How do you grip a surface where greasy side chains sit among charges of both signs? That is the problem at this site on YjcQ, a protein from the Terrabacteria group. A loop presents isoleucines between basic and acidic residues, and the nearby helices carry a similar mixture. A binder has to cover the hydrocarbon without stranding a charge away from water.

Here is our target: MAKDDYQVVLYRLLVYLYACKKRKIIFDERAFQEAVKKNVDNDQYFYDVLEMAQEEGFIKGAKFQRAWGHDKIPLFDNDDLEITSAGIIYLEENSTMKKIGETLKEAVDTISKLAAIALIG

And here is our starting nanobody: QVQLVETGGGLVQAGGSLRLSCAASGSTSSLRAMGWFRQAPGKEREFVATIAWSNGRTYYADSVKGRFTISRDNGKNMVYLQMHSLKPEDTAIYYCAATSATVIEIDSGYDYWGQGTQVTVSS

Predicted complex (target, then binder):
């Protein structure tokens, strides 16, 4: 499983947003970039991840305008993003999310502190 | 590397108002949040309020919600706690706290602390 796979980026995104939703952490844009986009080199791919996650109903608050060449221009700030109840259930119960969480915990990834805050409390 | 100095404490009657100020100096460009904690005699220090540096969002303990307001002065590295409808149980030493940590827990993990200012609410 590659570090920039959709499911890995989705895991990081849902963990961060869930910790914010629980009022356990303060949203910080630099921390969001470092925690969620850790291995993502291309902003257009990140926007694709957000759009797909929203289409699946896992998040809300993303909105895009299309530029020439089909590039996406975000019409939101990242602190507008919210995890939904469907996103929480997916994060907690999906077998791939659990496997990613275990892998990142074994790697001592910094997202594991956020996962502990969001999922264990 | 960051110094915090609280001012504005004092004695006030129940139902009264008070405004605390916290001035930050030093390496303040790295700050991610600033807030207030309080400690009454014989009790553990407890979270009161905090304000996020990047987006200005505010967070409050349930015990002060609706009565206290945290705010930030643009460009002066000042944070304020406006207290209204004060109760004797608000009597405590109030501490300013700040963090530059990348994971910013609302009520813990603050790196920098002021000396504290006494607030006494008489009945």
């Amino acid at each position: 499983m590659a570090k920039d796979d959709y499911q890995v980026v989705l895991y990081r995104l849902l963990v961060y947003l869930y910790a914010c939703k629980k009022r356990k952490i303060i949203f910080d844009e630099r921390a969001f970039q470092e925690a969620v986009k850790k291995n993502v080199d291309n902003d257009q791919y990140f926007y694709d991840v957000l759009e797909m996650a929203q289409e699946e109903g896992f998040i809300k608050g993303a909105k895009f305008q299309r530029a020439w060449g089909h590039d996406k221009i975000p019409l939101f700030d990242n602190d507008d993003l919210e995890i939904t109840s469907a996103g929480i259930i997916y994060l907690e119960e999906n077998s791939t999310m659990k496997k990613i969480g275990e892998t990142l915990k074994e790697a001592v990834d910094t997202i594991s502190k956020l996962a502990a805050i969001a999922l264990i409390g | 590397q960051v110094q915090l100095v609280e001012t504005g404490g004092g004695l006030v009657q129940a139902g009264g108002s008070l405004r605390l100020s916290c001035a930050a100096s030093g390496s303040t460009s790295s700050l991610r949040a600033m807030g207030w904690f309080r400690q009454a005699p014989g009790k553990e220090r407890e979270f009161v309020a905090t304000i996020a540096w990047s987006n200005g969002r505010t967070y409050y303990a349930d015990s002060v919600k609706g009565r206290f307001t945290i705010s930030r002065d643009n460009g002066k590295n000042m944070v304020y706690l406006q207290m209204h409808s004060l109760k004797p149980e608000d009597t405590a030493i109030y501490y300013c706290a700040a963090t530059s940590a990348t994971v910013i827990e609302i009520d813990s993990g603050y790196d920098y602390w002021g000396q504290g200012t006494q607030v006494t609410v008489s009945s």

All the structures we discuss are modeled, so take every effect on binding as a prediction, with nothing measured. Numbering runs sequentially along each chain, without an antibody scheme.

At the start, the binder's CDR3 lies along the target loop, with I104 and I106 making backbone hydrogen bonds to target I26 and K24. Binder V103 and E105 rest on a helix. From CDR1, R32 pairs with target D28, while CDR2 reaches target I26 and D79. This design is our first running best.

## Candidate 1

We begin with V103I/S108R, which ranks higher than the start. Both swaps are in CDR3. V103 touches the target's helical K113 and L114; isoleucine, one carbon larger, keeps them and also reaches T110. Position 108 has no lasting target contact as either serine or arginine. Fuller coverage of the helix is a plausible explanation, but we cannot separate the swaps. Both carry forward.

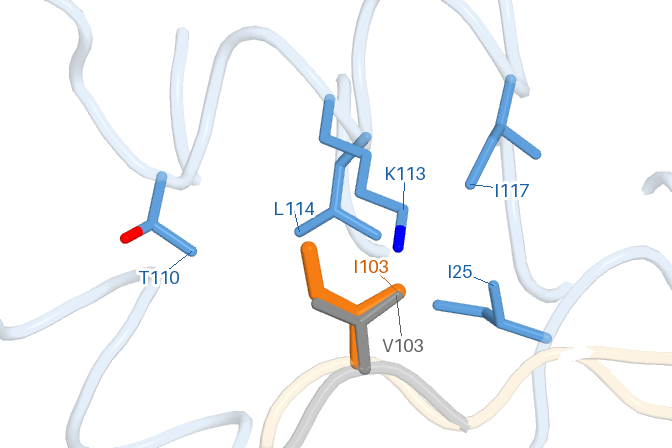
V103I beside target T110, K113 and L114, with the old side chain gray, the new one orange and target residues blue. The close-ups each come from a single predicted structure, whose polar contacts are dashed; some don't hold up in repeat predictions, and the text doesn't count them.

## Candidate 2

I104V/I106F ranks far lower than the running best. In CDR3, the shorter V104 keeps its backbone bond to target I26 but loses D28. F106 still touches target R23 and I26, yet gives up K24 and I25, including the backbone bond to K24. Perhaps the rigid ring fits poorly where a branched chain lets the backbones meet.

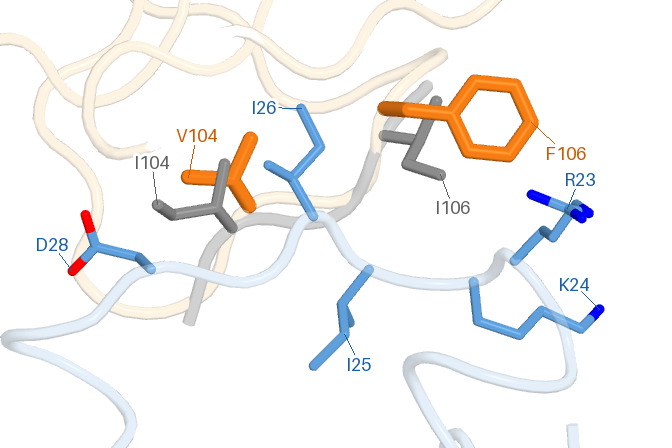
I104V/I106F along target R23, K24, I25, I26 and D28.

## Candidate 3

R32K/Y110S is expected to hurt badly. In the running best, binder R32 forms salt bridges with target D28 and E34, while Y110 in CDR3 only grazes target I26. The variant cannot be placed reliably, so we reason from the old contacts. Lysine keeps the charge but lacks arginine's broad, flat hydrogen-bonding group, which may matter here.

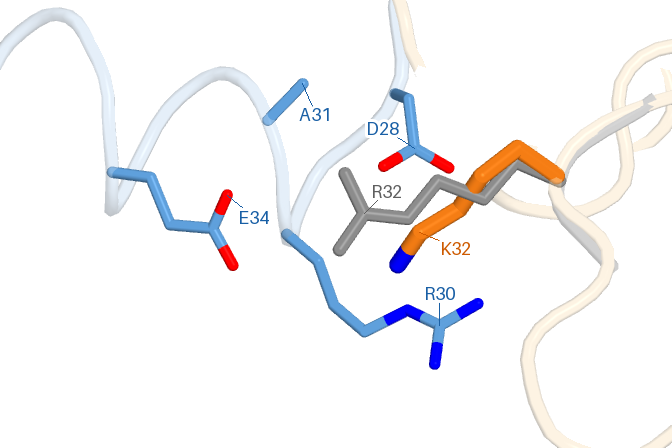
R32K, laid onto the earlier pose, near target D28, R30 and E34.

## Candidate 4

With T102K/I103Q, the design is far inferior by the score. T102 in CDR3 touches target A31 and hydrogen-bonds to E34, and I103 covers the helix around target L114. You might imagine lysine pairing with E34, but no dependable arrangement emerges. One possible cost is putting glutamine's polar amide against a leucine.

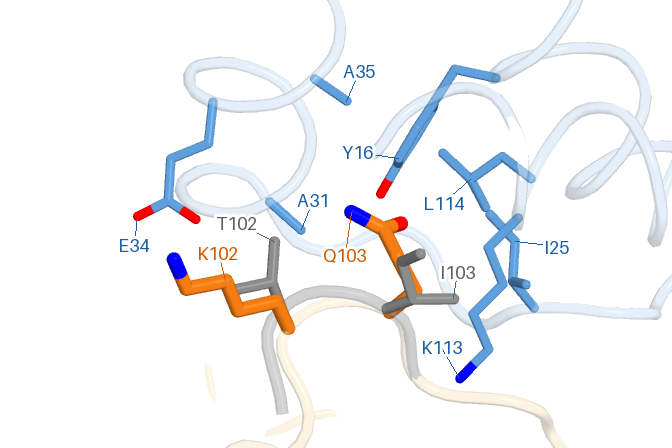
T102K/I103Q with target A31, E34, K113 and L114.

## Candidate 5

R57N/I106P is expected to be a much weaker binder. R57 in CDR2 holds target D79 through a salt bridge and a hydrogen bond to its backbone; asparagine is shorter and neutral. Proline at binder 106 has no backbone NH and restricts the chain, so it could disrupt pairing with target K24. The new contacts remain uncertain.

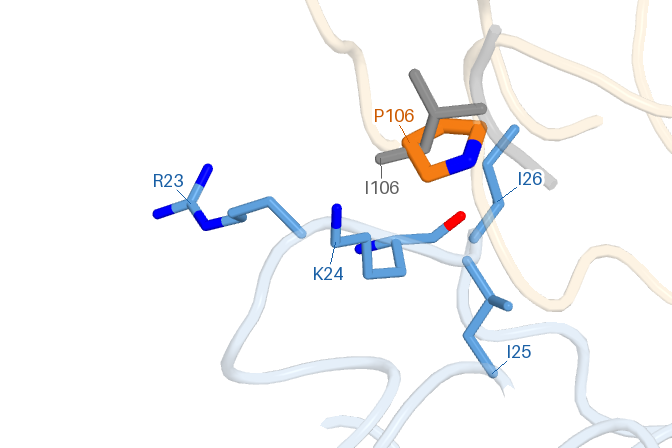
I106P, superimposed on the earlier pose, beside target R23 through I26.

## Candidate 6

Next is A52Y/T102Y, and it is superior by the score. In CDR2, A52 hardly reaches target I26 and F27, whereas Y52 lies against I26 and D28 and hydrogen-bonds to D28. In CDR3, Y102 trades threonine's hydrogen bond to target E34 for broader contact across R30, A31 and E34.

Tyrosine seems suited to this mixed surface, since its ring covers hydrocarbon while its hydroxyl can meet a charge or water. There are costs: binder R32 loses its salt bridge to E34, and binder I103 loses contact with K113. The gain belongs to the pair, and both join V103I/S108R in the running best.

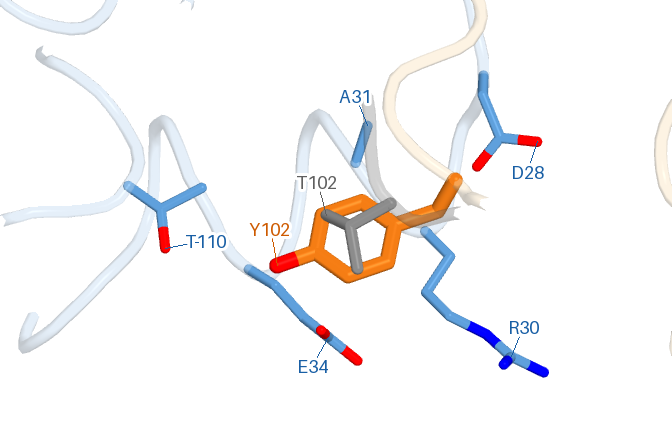
T102Y against target R30, A31 and E34.

## Candidate 7

R32H/Y52R ranks far below this new running best. Both original binder residues engage target D28, by a salt bridge and a hydrogen bond respectively. Histidine is shorter than arginine and mostly neutral, and a positive charge at 52 apparently does not compensate, although we have no trustworthy geometry to check.

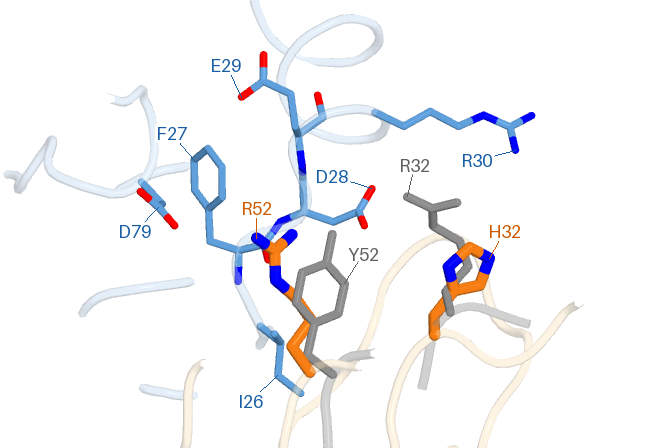
R32H/Y52R among target I26, D28, R30 and D79.

## Candidate 8

For Y59W/I103K, we expect much weaker binding. Y59 in CDR2 rests on target I26, and binder I103 on target L114. Tryptophan might crowd the loop, while lysine brings a charge to a hydrophobic contact. The modeling settles on no clear placement, and either swap could be responsible.

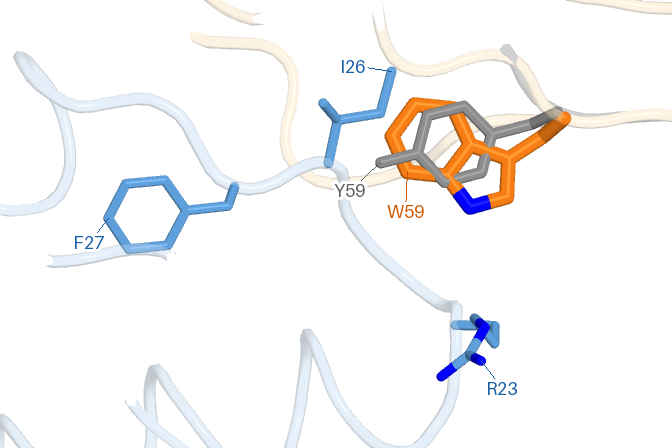
Y59W, laid onto the earlier pose, near target R23, I26 and F27.

## Candidate 9

R32E/Y59L comes out far inferior by the score. Binder R32 sits near the like-charged target R30, so reversing its charge could look attractive. But it also pairs with target D28, which glutamate would probably repel. Leucine meanwhile removes the aromatic ring from target I26. Where either new side chain sits is unresolved.

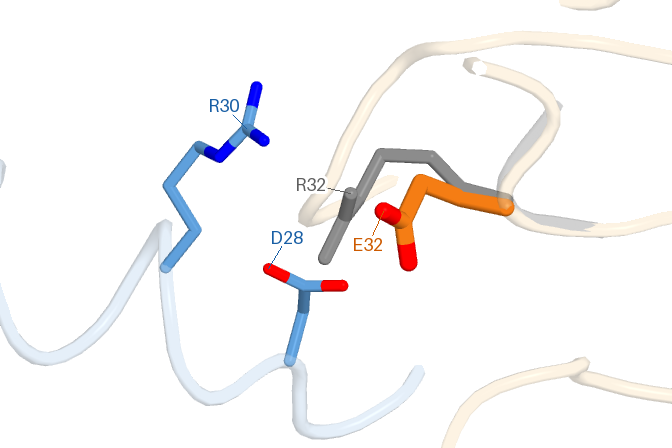
R32E, overlaid on the earlier pose, with target D28 and R30.

## Candidate 10

Y52V/I106F is expected to hurt a great deal. Valine cannot supply Y52's side-chain hydrogen bond to target D28, and phenylalanine replaces the isoleucine that spans target R23 through I26. This complex is uncertain, though candidate 2 suggests that F106 may loosen the backbone pairing.

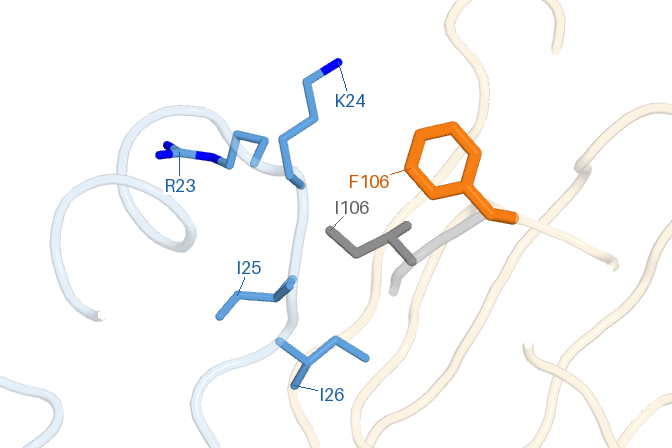
I106F, placed on the earlier pose, along target R23 through I26.

## Candidate 11

Now take Y52V/I103N, which ranks much lower. It removes the ring against target I26 and D28, and puts a short amide where isoleucine meets target L114. No reliable fit is found. Asparagine, glutamine and lysine at 103 all appear in poor candidates, suggesting a hydrophobic preference, though each comes with another swap.

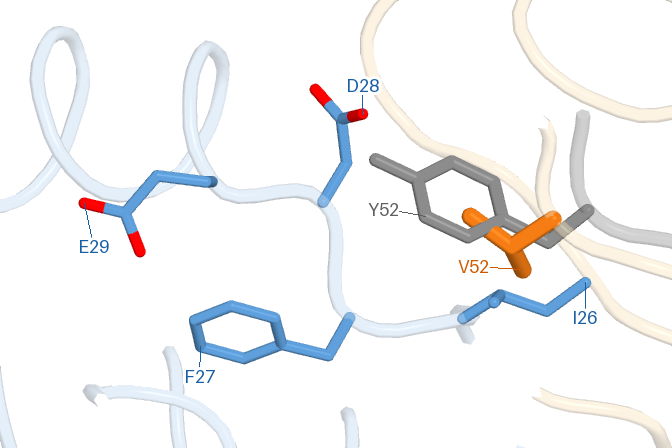
Y52V beside target I26, F27, D28 and E29.

## Candidate 12

Y52V/Y102R is expected to bind far more weakly. Both recently added tyrosines go, one from the target loop and one from the helix. Arginine at 102 could pair with target E34, but could also be repelled by R30. Without a credible structure, we cannot tell.

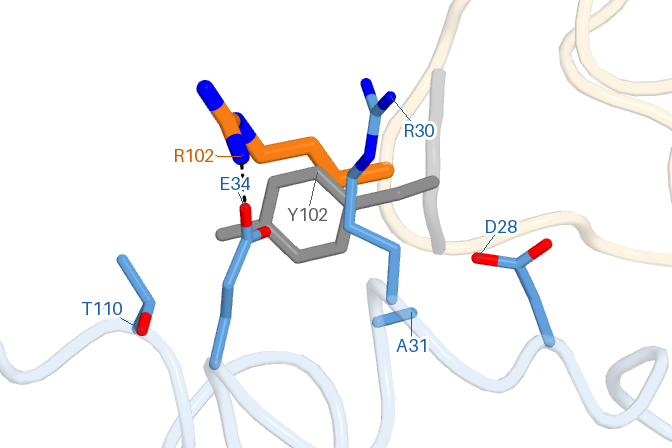
Y102R near target R30, A31 and E34.

## Candidate 13

By the score, Y102I/I104Y is greatly inferior. Isoleucine at 102 lacks the flat face that covers target R30, A31 and E34. Tyrosine at 104 adds bulk just where the binder's backbone bonds to target I26. Crowding there is a reasonable guess, but the variant's position is ill defined.

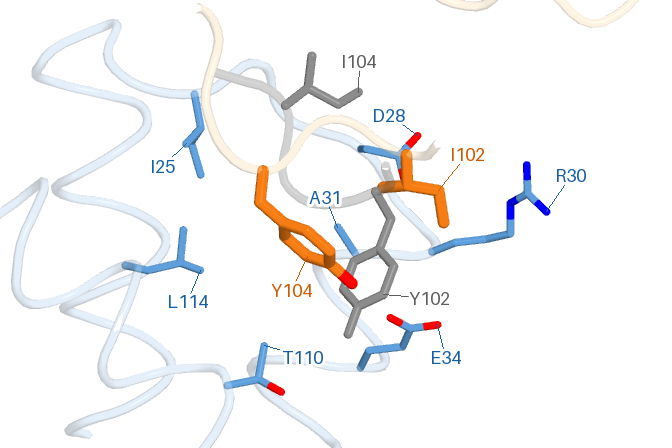
Y102I/I104Y with target I25, D28, R30, A31 and E34.

## Candidate 14

R32K/Y59S ranks far lower. Lysine again alters the group that pairs with target D28, and serine is probably too small to cover target I26 as Y59 does. We get no convincing complex, and since R32K never appears alone, its share of the loss is unknown.

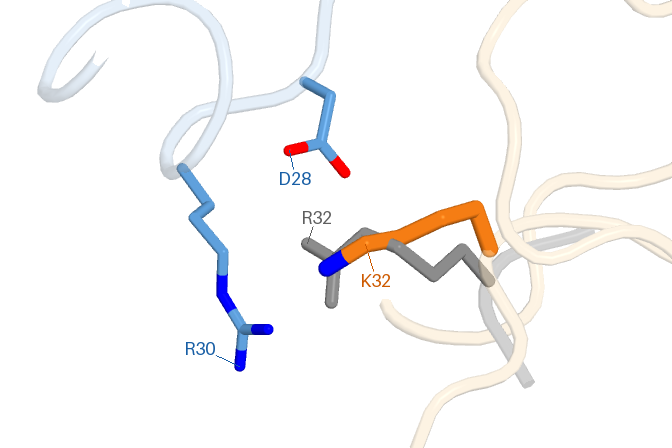
R32K, superimposed on the earlier pose, beside target D28 and R30.

## Candidate 15

The pair Y52F/Y59L is expected to hurt severely. Phenylalanine keeps the ring but drops the hydroxyl available to target D28, while leucine offers target I26 a different hydrophobic shape. These look like mild swaps, yet no secure placement results. The old contacts do not fully explain so large a fall.

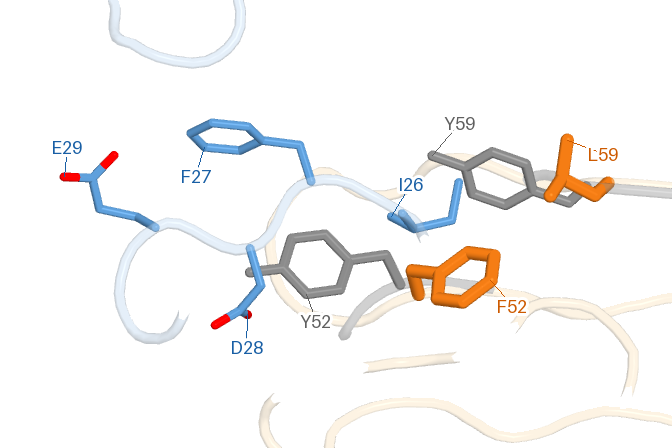
Y52F/Y59L near target I26, F27 and D28.

## Candidate 16

Y52V/I104Y is expected to be a far weaker binder. Both original residues lie against target I26 and D28. Shrinking one and enlarging the other seems not to preserve that fit, though the new geometry is in doubt. The running best stays unchanged.

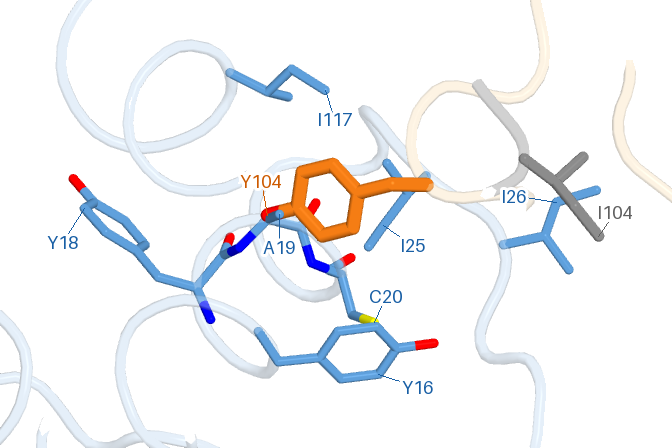
I104Y, laid onto the earlier pose, near target Y16, I25, I26 and I117.

## What this target wants

The best design overall is candidate 6, carrying A52Y/T102Y/V103I/S108R. It ranks far higher than the start, and its predicted interface is moderately confident.

Its sequence is: QVQLVETGGGLVQAGGSLRLSCAASGSTSSLRAMGWFRQAPGKEREFVATIYWSNGRTYYADSVKGRFTISRDNGKNMVYLQMHSLKPEDTAIYYCAATSAYIIEIDRGYDYWGQGTQVTVSS

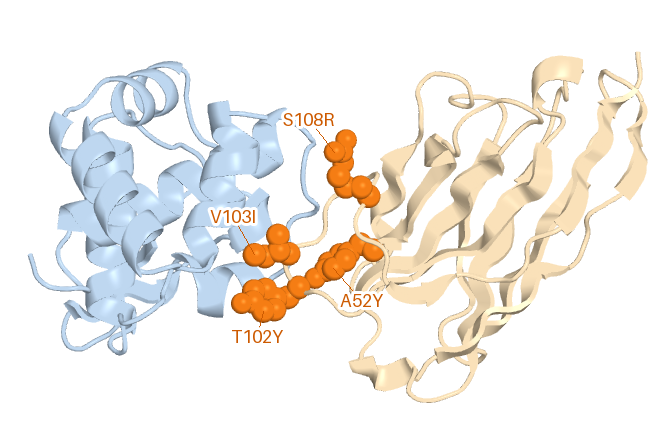
The final complex, with the target pale blue, the binder pale orange and the side chains of A52Y/T102Y/V103I/S108R as orange spheres.

So what should you take away? The predictions favor a CDR3 that pairs its backbone with target K24 and I26, using isoleucines at binder 104 and 106. They favor an aliphatic residue at 103 against target L114, and tyrosines on the mixed surfaces: Y52 at target I26 and D28, Y59 at I26, and Y102 across R30, A31 and E34. Binder R32 and R57 answer the target's D28 and D79, while binder E105, never varied, rests on target I117. Binder R108 has no demonstrated role.

The predictions argue against rings or proline in the paired stretch at 104 and 106, polar residues at 103, and replacing the interface arginines or tyrosines. Because every candidate changes two positions, hold each of those preferences as an inference. The pattern they favor is to keep the backbone pairing and the bridges to D28 and D79, then extend the packing around them.